User: What chemical problem does this site on a betaproteobacterial anti-anti-sigma factor pose for a nanobody?

Reply: It mixes a partly hydrophobic helix with acidic side chains and loop backbone, so a binder has to cover greasy surface without stranding polar groups. All structures and binding effects here are inferred by computation, not observed.

User: Here is the target: MPVSEKTRDGGKVLCINGGMTIFEAVELREQLSAALTAAPERLAVDLSGVEEIDTAGTQLLIALKRQAAKEGKALEYCLHSAAVLGVIDLLNLAGALGDPVLVASAG

And the starting nanobody: QVQLQESGGGLVQPGGSLRLSCAASGSTGGLAVMGWYRQDPGKGRELVALITSSGRTDYAGSVKGRFTISRDNAKNTVYLEMSSLKPEDTAVYYCNAGRFISLLHMTEFWGQGTQVTVSS

Predicted structure:
Amino acid sequence: MPVSEKTRDGGKVLCINGGMTIFEAVELREQLSAALTAAPERLAVDLSGVEEIDTAGTQLLIALKRQAAKEGKALEYCLHSAAVLGVIDLLNLAGALGDPVLVASAG
Amino acid sequence: QVQLQESGGGLVQPGGSLRLSCAASGSTGGLAVMGWYRQDPGKGRELVALITSSGRTDYAGSVKGRFTISRDNAKNTVYLEMSSLKPEDTAVYYCNAGRFISLLHMTEFWGQGTQVTVSS
């Protein structure tokens, strides 16, 4: 399964393994969006297993942050693979993904 | 291509400190990300820390506050300063580096690993 769960400090962490590309985007969006909606206050997502990411995967990460802000929930990307971290740095996405919107409560 | 050489592993008592180094050689232009993974016997490889060429870092929660990653871009060398070491930090530590070869496509390089053992 491309999305799995593990427990950290008594909380649920979703782990993404494999690709975050156009080929996985529809299924990932459905699974992650539903998990975010079901979460009572916060969701942690571990991206360290993401082996490949493209524009579709990048847009999904941004879209989930926007959804979390709309639902008043804390979404954290708690770890990043080299591919994901490199893309964040290359495209200068730290502000969009690093929780300024989430921490600021829709600020 | 790119060769990664780790050093600095060893045996240390709980609460101790070690500093790992990893030097990249060969065709080292454009190493966008460098860092460290670790692996226990019979388990998958897990991320420890990563650092980009601009200095952006990421740390596993289990090591945050105890480990510090840094890099010297001129020397193409990444360092991991480990303090307050625990028996659960025992693993083979692998150096990792990545370079973009096309838009959003990263190729990765791996070292041979260095053993860190935390035991009394």
């Amino acid at each position: 399964m491309p999305v799995s769960e593990k427990t950290r400090d008594g909380g649920k962490v979703l782990c993404i393994n494999g690709g975050m590309t156009i080929f996985e985007a529809v299924e990932l969006r459905e699974q992650l969006s539903a998990a975010l909606t079901a979460a009572p206050e916060r969701l942690a997502v571990d991206l360290s297993g993401v082996e490949e990411i493209d524009t579709a995967g990048t847009q999904l990460l941004i879209a989930l942050k926007r959804q979390a802000a709309k639902e008043g929930k804390a979404l954290e990307y708690c770890l990043h693979s080299a591919a994901v971290l490199g893309v964040i740095d290359l495209l200068n996405l730290a502000g969009a993904l690093g929780d300024p919107v989430l921490v600021a409560s829709a600020g | 291509q790119v060769q990664l050489q780790e050093s600095g592993g060893g045996l240390v008592q709980p609460g101790g400190s070690l500093r790992l180094s990893c030097a990249a050689s060969g065709s080292t232009g454009g190493l966008a990300v460098m860092g460290w993974y670790r692996q226990d016997p019979g388990k998958g490889r897990e991320l420890v820390a990563l650092i980009t060429s601009s200095g952006r870092t990421d740390y596993a929660g289990s090591v945050k506050g105890r480990f510090t990653i840094s890099r010297d871009n001129a020397k193409n060398t990444v360092y991991l300063e480990m303090s307050s070491l625990k028996p659960e930090d025992t693993a083979v530590y692998y150096c990792n580096a990545g370079r973009f070869i096309s838009l959003l496509h990263m190729t990765e390089f791996w070292g041979q690993g260095t053993q860190v053992t935390v035991s009394s």

Numbering is sequential along each chain, not by an antibody scheme. Changes are always in the binder, and the residues they touch are the target's. How does Arg56→His/Phe100→Trp/Met106→Phe fare?

Reply: Arg56 in CDR2 forms a salt bridge with target Asp89 and rests on Leu85 and Ile88. In CDR3, Phe100 covers Gly86, Val87 and Leu90, and Met106 meets Ala82. Predicted binding is far weaker, with no reliable pose. Losing the charge pair could be responsible, as could the bulkier rings.

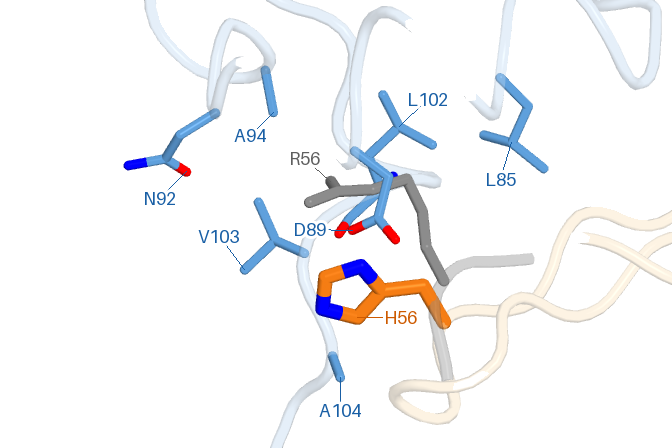
Arg56→His near target Leu85 and Asp89, with the old side chain gray, the new one orange and target residues blue. In every panel, a dashed line is a polar contact in that particular model; the description keeps to bonds found in a majority of the models.

User: What about Glu108→Ser in CDR3?

Reply: Glu108 only grazes target Ala82 and Ala83. The candidate is a better predicted binder and becomes the running best. Ser108 hydrogen-bonds to the backbone of target Glu51, including a backbone-to-backbone bond, and binder Leu104 pairs similarly with Thr55, though some CDR2 contacts lapse. A small, uncharged residue probably lets CDR3 settle against this acidic loop.

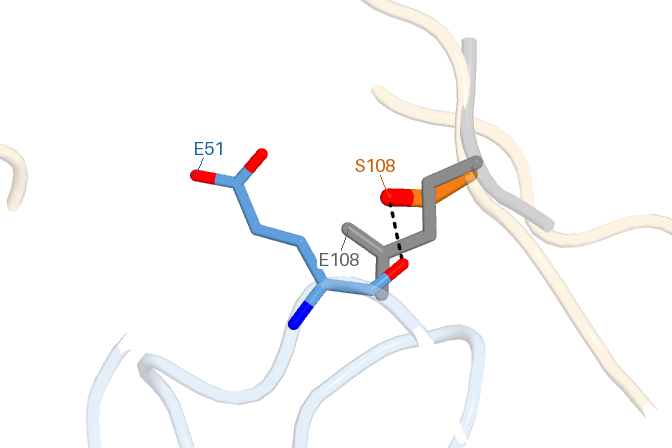
Glu108→Ser beside target Glu51, with the old binder laid onto the new pose.

User: And Gly98→Asp/Leu103→Ile/Leu104→Met, all in CDR3?

Reply: Gly98 brushes target Ala82, and Leu103 brushes Thr55 and Leu90. Leu104 has its backbone bond to Thr55 and lies against Val87 and Leu91. This candidate is much less likely to bind, by the model, and finds no convincing placement. Replacing glycine with a charged residue may disturb the loop, but no change is isolated.

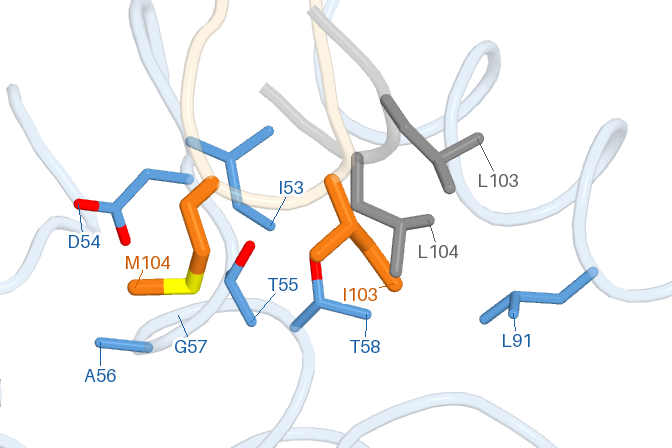
Leu103→Ile/Leu104→Met near target Thr55 and Leu91, laid onto the earlier design's pose.

User: What does Val33→Ala/Leu50→Val/Phe100→Thr do?

Reply: Val33 in CDR1 and Leu50 in CDR2 both contact target Ala82 and Leu85, Leu50 also reaches Ser81, and Phe100 covers Gly86 and Leu90. Predicted binding is far stronger, making this the running best. Ala33 keeps Ala82, Val50 keeps Ala82 and Leu85, and Thr100 just skims Leu90. Binder Thr52 and Asp58 regain hydrogen bonds to Asp89 and the His80 backbone. Together, the smaller side chains seem to let the helix seat better.

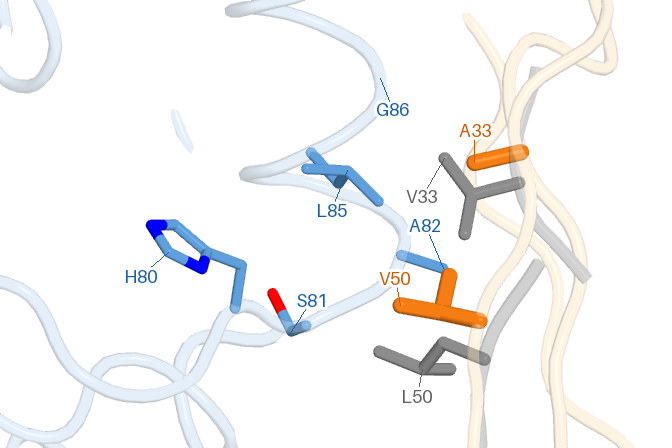
Val33→Ala/Leu50→Val around target Ala82 and Leu85.

User: How about Ser53→Lys/Asp58→Gly/Thr107→Val?

Reply: In CDR2, Ser53 has no lasting contact, while Asp58 leans on target Leu79 and hydrogen-bonds to His80's side chain and backbone. Thr107 in CDR3 grazes Glu51 and Glu52. The result is a much poorer predicted binder, lacking a dependable pose. Glycine cannot supply Asp58's side-chain bonds, which is one plausible cause.

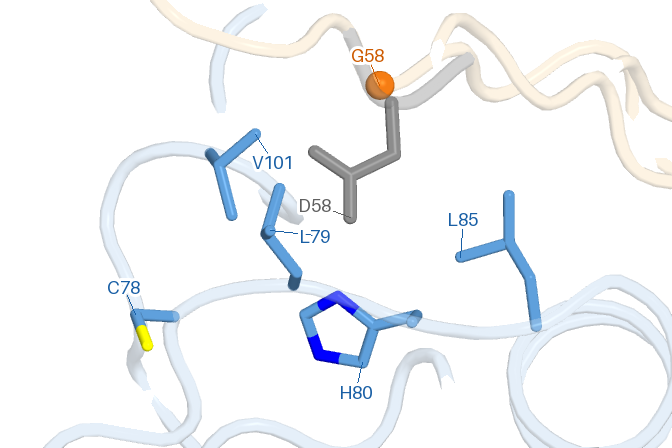
Asp58→Gly near target Leu79 and His80, laid onto the earlier design's pose.

User: What happens with Thr52→Val/Ser54→Tyr/Ser108→Leu?

Reply: Thr52 and Ser54 in CDR2 both hydrogen-bond to target Asp89, Thr52 also touches Leu85, and Ser108 grips the Glu51 backbone. Predicted binding falls steeply. Val52 keeps the packing, but neither it nor Tyr54 bonds to Asp89. Leu108 reaches Ala82 and Ala83 yet retains only the backbone-to-backbone bond with Glu51. Greasy contact apparently cannot replace these small hydroxyls.

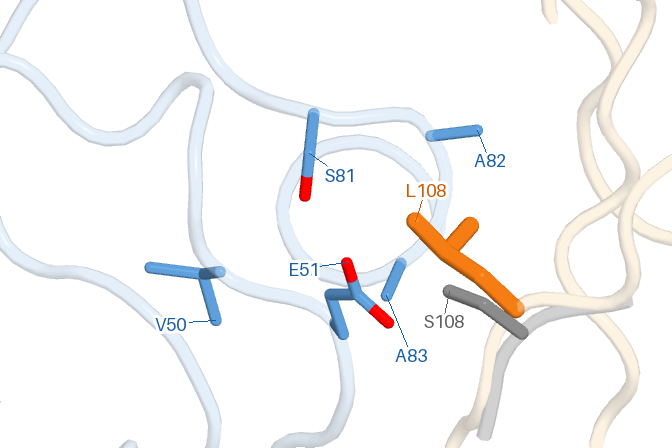
Ser108→Leu among target Glu51, Ala82 and Ala83.

User: And Asp58→His/Gly98→Asp/Thr107→His?

Reply: Asp58 holds target His80 and Leu79, Gly98 lies lightly by Ala82 and Ala83, and Thr107 by Glu51 and Glu52. By the model, this candidate is far less likely to bind, and its position is unresolved. It repeats two features of earlier poor candidates, removing Asp58 and introducing Asp98, so either may contribute.

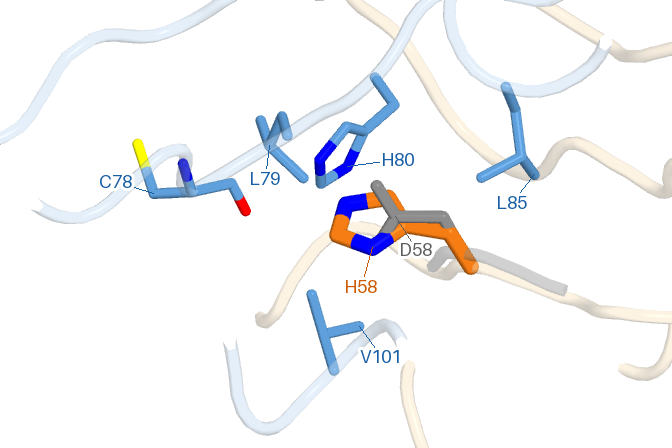
Asp58→His near target Leu79 and His80, laid onto the earlier design's pose.

User: What about Thr57→Ile in CDR2?

Reply: Thr57 has only faint contact with target Leu85 and Val101. Predicted binding is much weaker. Ile57 makes no consistent contact, its neighbours Arg56 and Asp58 slip off Leu85 and Leu79, and binder Trp110 loses a hydrogen bond to Glu51. Threonine may help position CDR2 while contributing little contact itself.

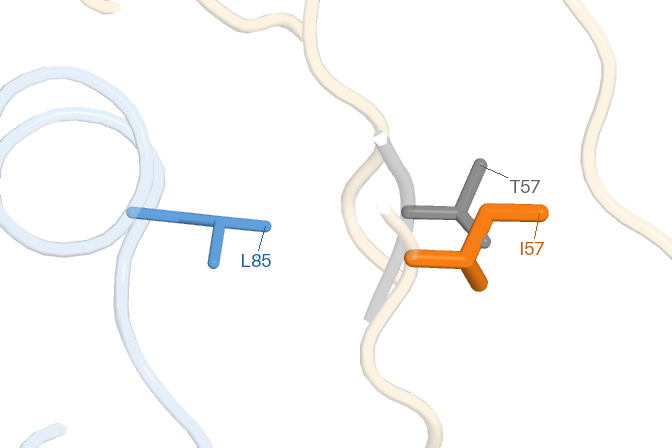
Thr57→Ile near target Leu85.

User: What does Thr107→Val do alone?

Reply: Thr107 sits at the fringe of target Glu51 and Glu52. Valine gives a far poorer predicted binder. It presses against Glu52, but the pose shifts: binder Tyr37 and Leu47 leave Ser48, Tyr37 bonds to the His80 backbone instead, and Val50 leaves Ala82. The rearrangement may cost more than the new contact earns in this setting.

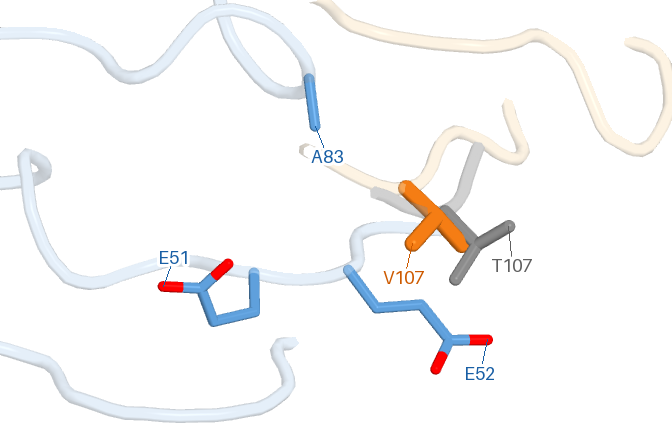
Thr107→Val beside target Glu51, Glu52 and Ala83.

User: How does Val50→Leu/Thr52→Arg/Asp58→Tyr fare?

Reply: Val50 rests on target Ala82 and Leu85, Thr52 bonds to Asp89, and Asp58 to His80. The candidate is much less likely to bind, by the model, with no trustworthy pose. Arginine could in principle pair with Asp89, but enlarging all three residues probably crowds the helix and disrupts the existing bonds.

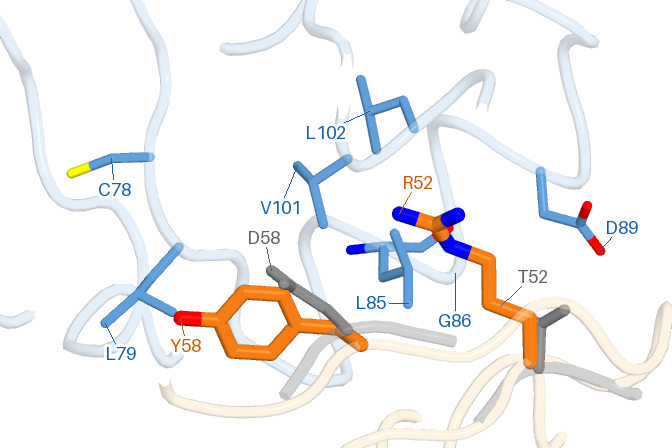
Thr52→Arg/Asp58→Tyr near target Leu79, Leu85 and Asp89, laid onto the earlier design's pose.

User: And Thr100→Pro?

Reply: Thr100 just skims target Leu90. Predicted binding is about the same, and the running best keeps threonine. Pro100 has no persistent contact, suggesting that this position now contributes little to the interface.

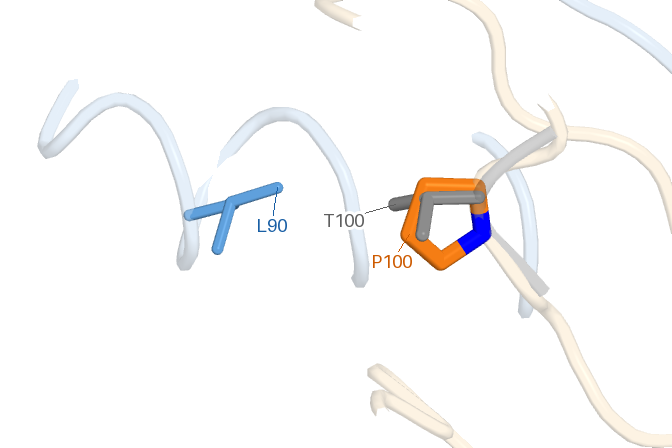
Thr100→Pro near target Leu90.

User: What about Ser108→Arg?

Reply: Ser108 nestles against target Glu51 and bonds to its backbone. Predicted binding is far weaker, and no credible pose emerges. A positive charge might seem suited to an acidic loop, but arginine is probably too long to reproduce serine's close fit.

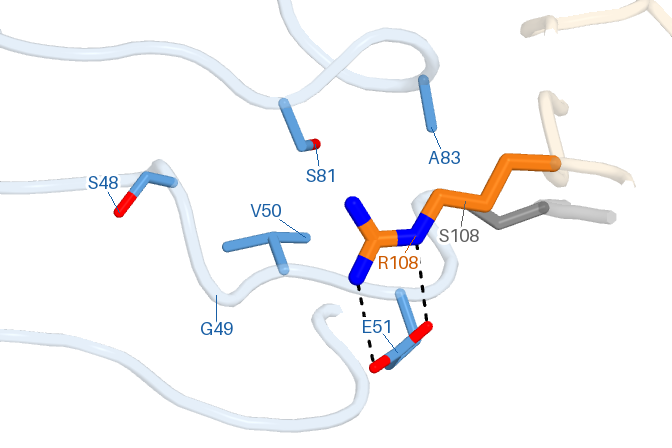
Ser108→Arg near target Ser48, Glu51 and Ser81.

User: What comes of Leu31→Ile/Ser53→Lys/Thr107→Val?

Reply: Neither Leu31 in CDR1 nor Ser53 touches the target steadily, and Thr107 grazes Glu51 and Glu52. This is a better predicted binder and takes over as the running best. Ile31 still makes no regular contact, Lys53 brushes Asp89, and Val107 lies against Glu52. Since Val107 alone does badly, one or both companions matter, perhaps through lysine's attraction to Asp89, though the contacts don't settle it. The earlier candidate with Lys53 and Val107 now points more clearly to Asp58→Gly as a liability.

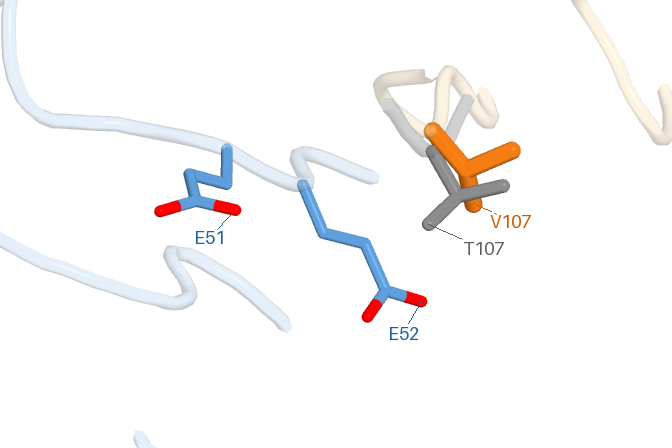
Thr107→Val beside target Glu51 and Glu52.

User: And Asp58→Thr?

Reply: Asp58 touches target Leu79 and hydrogen-bonds to His80's side chain and backbone. The candidate is less likely to bind, by the model. Thr58 keeps Leu79 but loses the His80 bonds, despite extra packing elsewhere. This single change supports the inference that the carboxylate matters here.

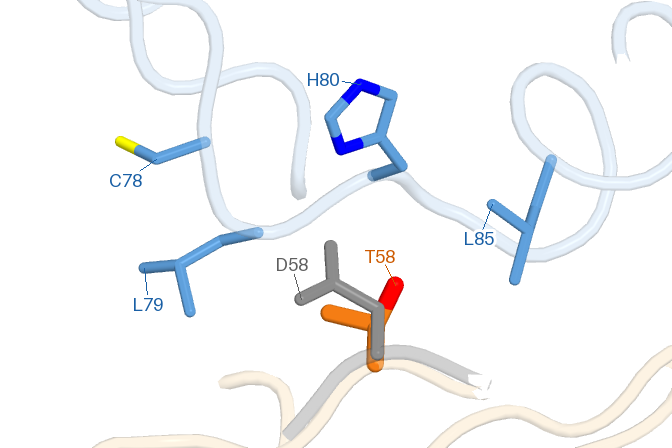
Asp58→Thr beside target Leu79 and His80.

User: How about Ser108→Tyr?

Reply: Ser108 still holds the backbone of target Glu51. Tyrosine makes a much poorer predicted binder. Its ring spreads over Val50, Glu51, Ser81 and Ala83 on the target, and the backbone pairing survives, but serine's additional bond disappears, as does binder Trp110's bond to Glu51. Broader contact seems a poor trade for that polar fit.

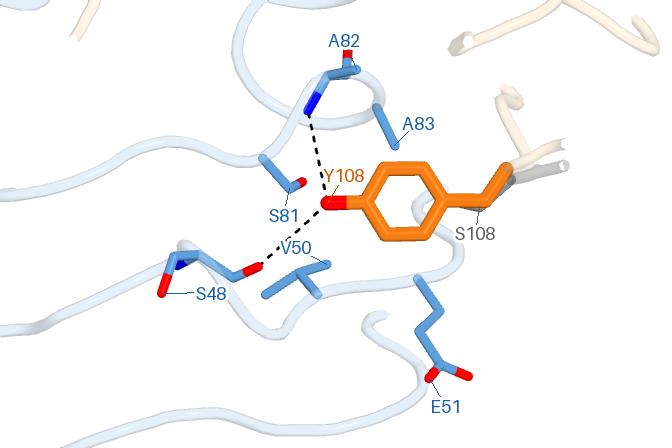
Ser108→Tyr among target Val50, Glu51, Ser81 and Ala83.

User: What happens with Val50→Leu/Val107→Thr/Ser108→Glu?

Reply: These restore starting residues where Val50 meets target Ala82 and Leu85, Val107 meets Glu52, and Ser108 bonds to Glu51. Predicted binding is much weaker. Leu50 adds Ser81, Thr107 bonds to the Glu51 backbone, and Glu108 bonds to Ser81 and the backbone of Ala82 and Ala83, while Trp110 loses its Glu51 bond. The contacts don't readily explain so large a drop, although burying a carboxylate near Glu51 may be costly.

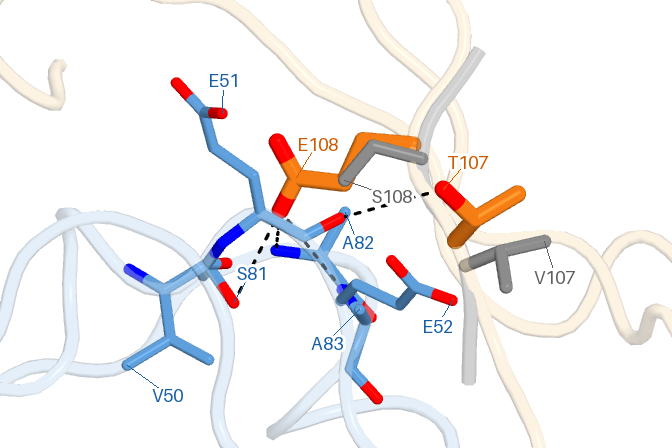
Val107→Thr/Ser108→Glu near target Glu51, Ser81, Ala82 and Ala83.

User: And Lys53→Arg/Asn96→Ile/Ser108→Arg?

Reply: Lys53 brushes target Asp89, Asn96 at the base of CDR3 brushes Ala82, and Ser108 is bonded to Glu51. By the model, the candidate is far less likely to bind. Arg53 remains marginal, Ile96 presses on Ala82, and Arg108 forms a salt bridge with Glu51 and a bond to the Ser48 backbone. Those contacts look favorable, but Arg108 also does badly alone, so its bulk is a suspect.

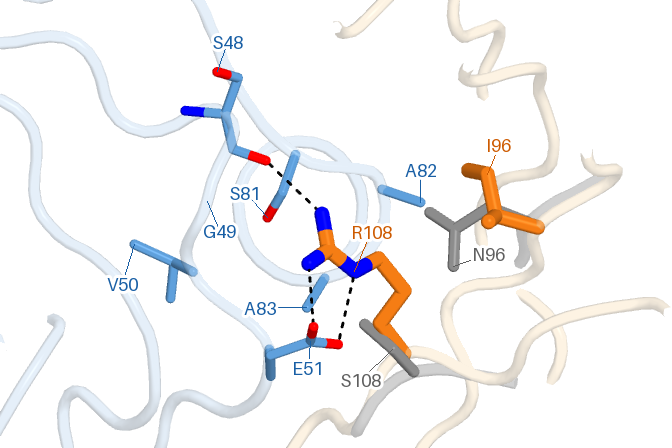
Asn96→Ile/Ser108→Arg near target Ser48, Glu51 and Ala82.

User: What about Ala33→Ile/Val107→Thr/Ser108→Glu?

Reply: Ala33 sits against target Ala82, Val107 against Glu52, and Ser108 against Glu51. The outcome is a far poorer predicted binder with no settled pose. Isoleucine may crowd Ala82, on top of two reversions already seen in a weak candidate.

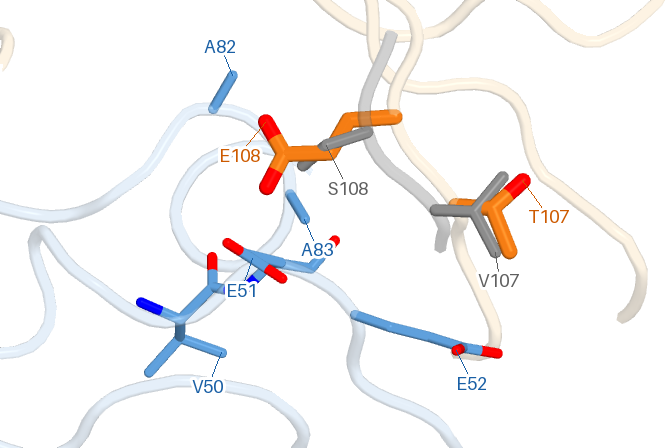
Val107→Thr/Ser108→Glu near target Glu51, Glu52 and Ala82.

User: Which design comes out best, and what does this target want?

Reply: The best carries Leu31→Ile/Val33→Ala/Leu50→Val/Ser53→Lys/Phe100→Thr/Thr107→Val/Glu108→Ser. Its predicted binding is far stronger than the start's, and its modelled interface is confident.

Its sequence is: QVQLQESGGGLVQPGGSLRLSCAASGSTGGIAAMGWYRQDPGKGRELVAVITKSGRTDYAGSVKGRFTISRDNAKNTVYLEMSSLKPEDTAVYYCNAGRTISLLHMVSFWGQGTQVTVSS

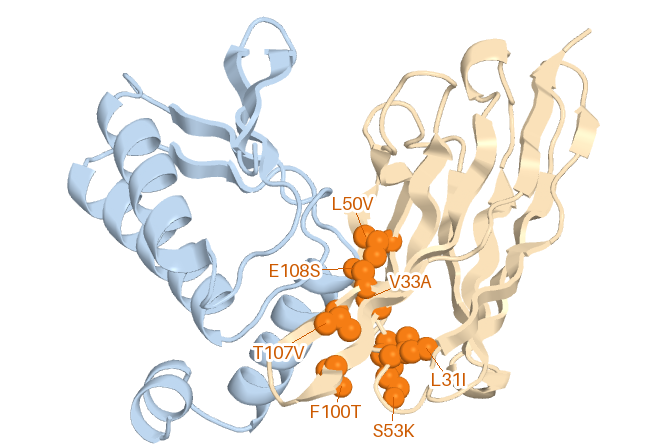
The whole final complex, with the target pale blue, the binder pale orange and side chains that differ from the start as orange spheres.

The predictions favor small side chains at binder positions 33 and 50, over target Ala82 and Leu85, with little needed at 100, though these three shrink together. In CDR2 they favor the hydroxyls of Thr52 and Ser54 and the charge of Arg56 around target Asp89, an aspartate at 58 for His80, and threonine at 57.

In CDR3, binder Leu104, Met106 and Ser108 pair backbone-to-backbone with target Thr55, Ile53 and Glu51. Met106 also covers Ala83, Gly86 and Val87, while framework Tyr37, Leu47 and Trp110 add contacts at Ser48, Leu79 and Glu51. Position 108 does best with small, polar serine, and Val107 is favored only in company with Ile31 and Lys53.

The predictions argue against bulk or charge at 108, larger residues facing the helix, and trading the hydrogen bonds to Asp89, His80 or Glu51 for extra packing.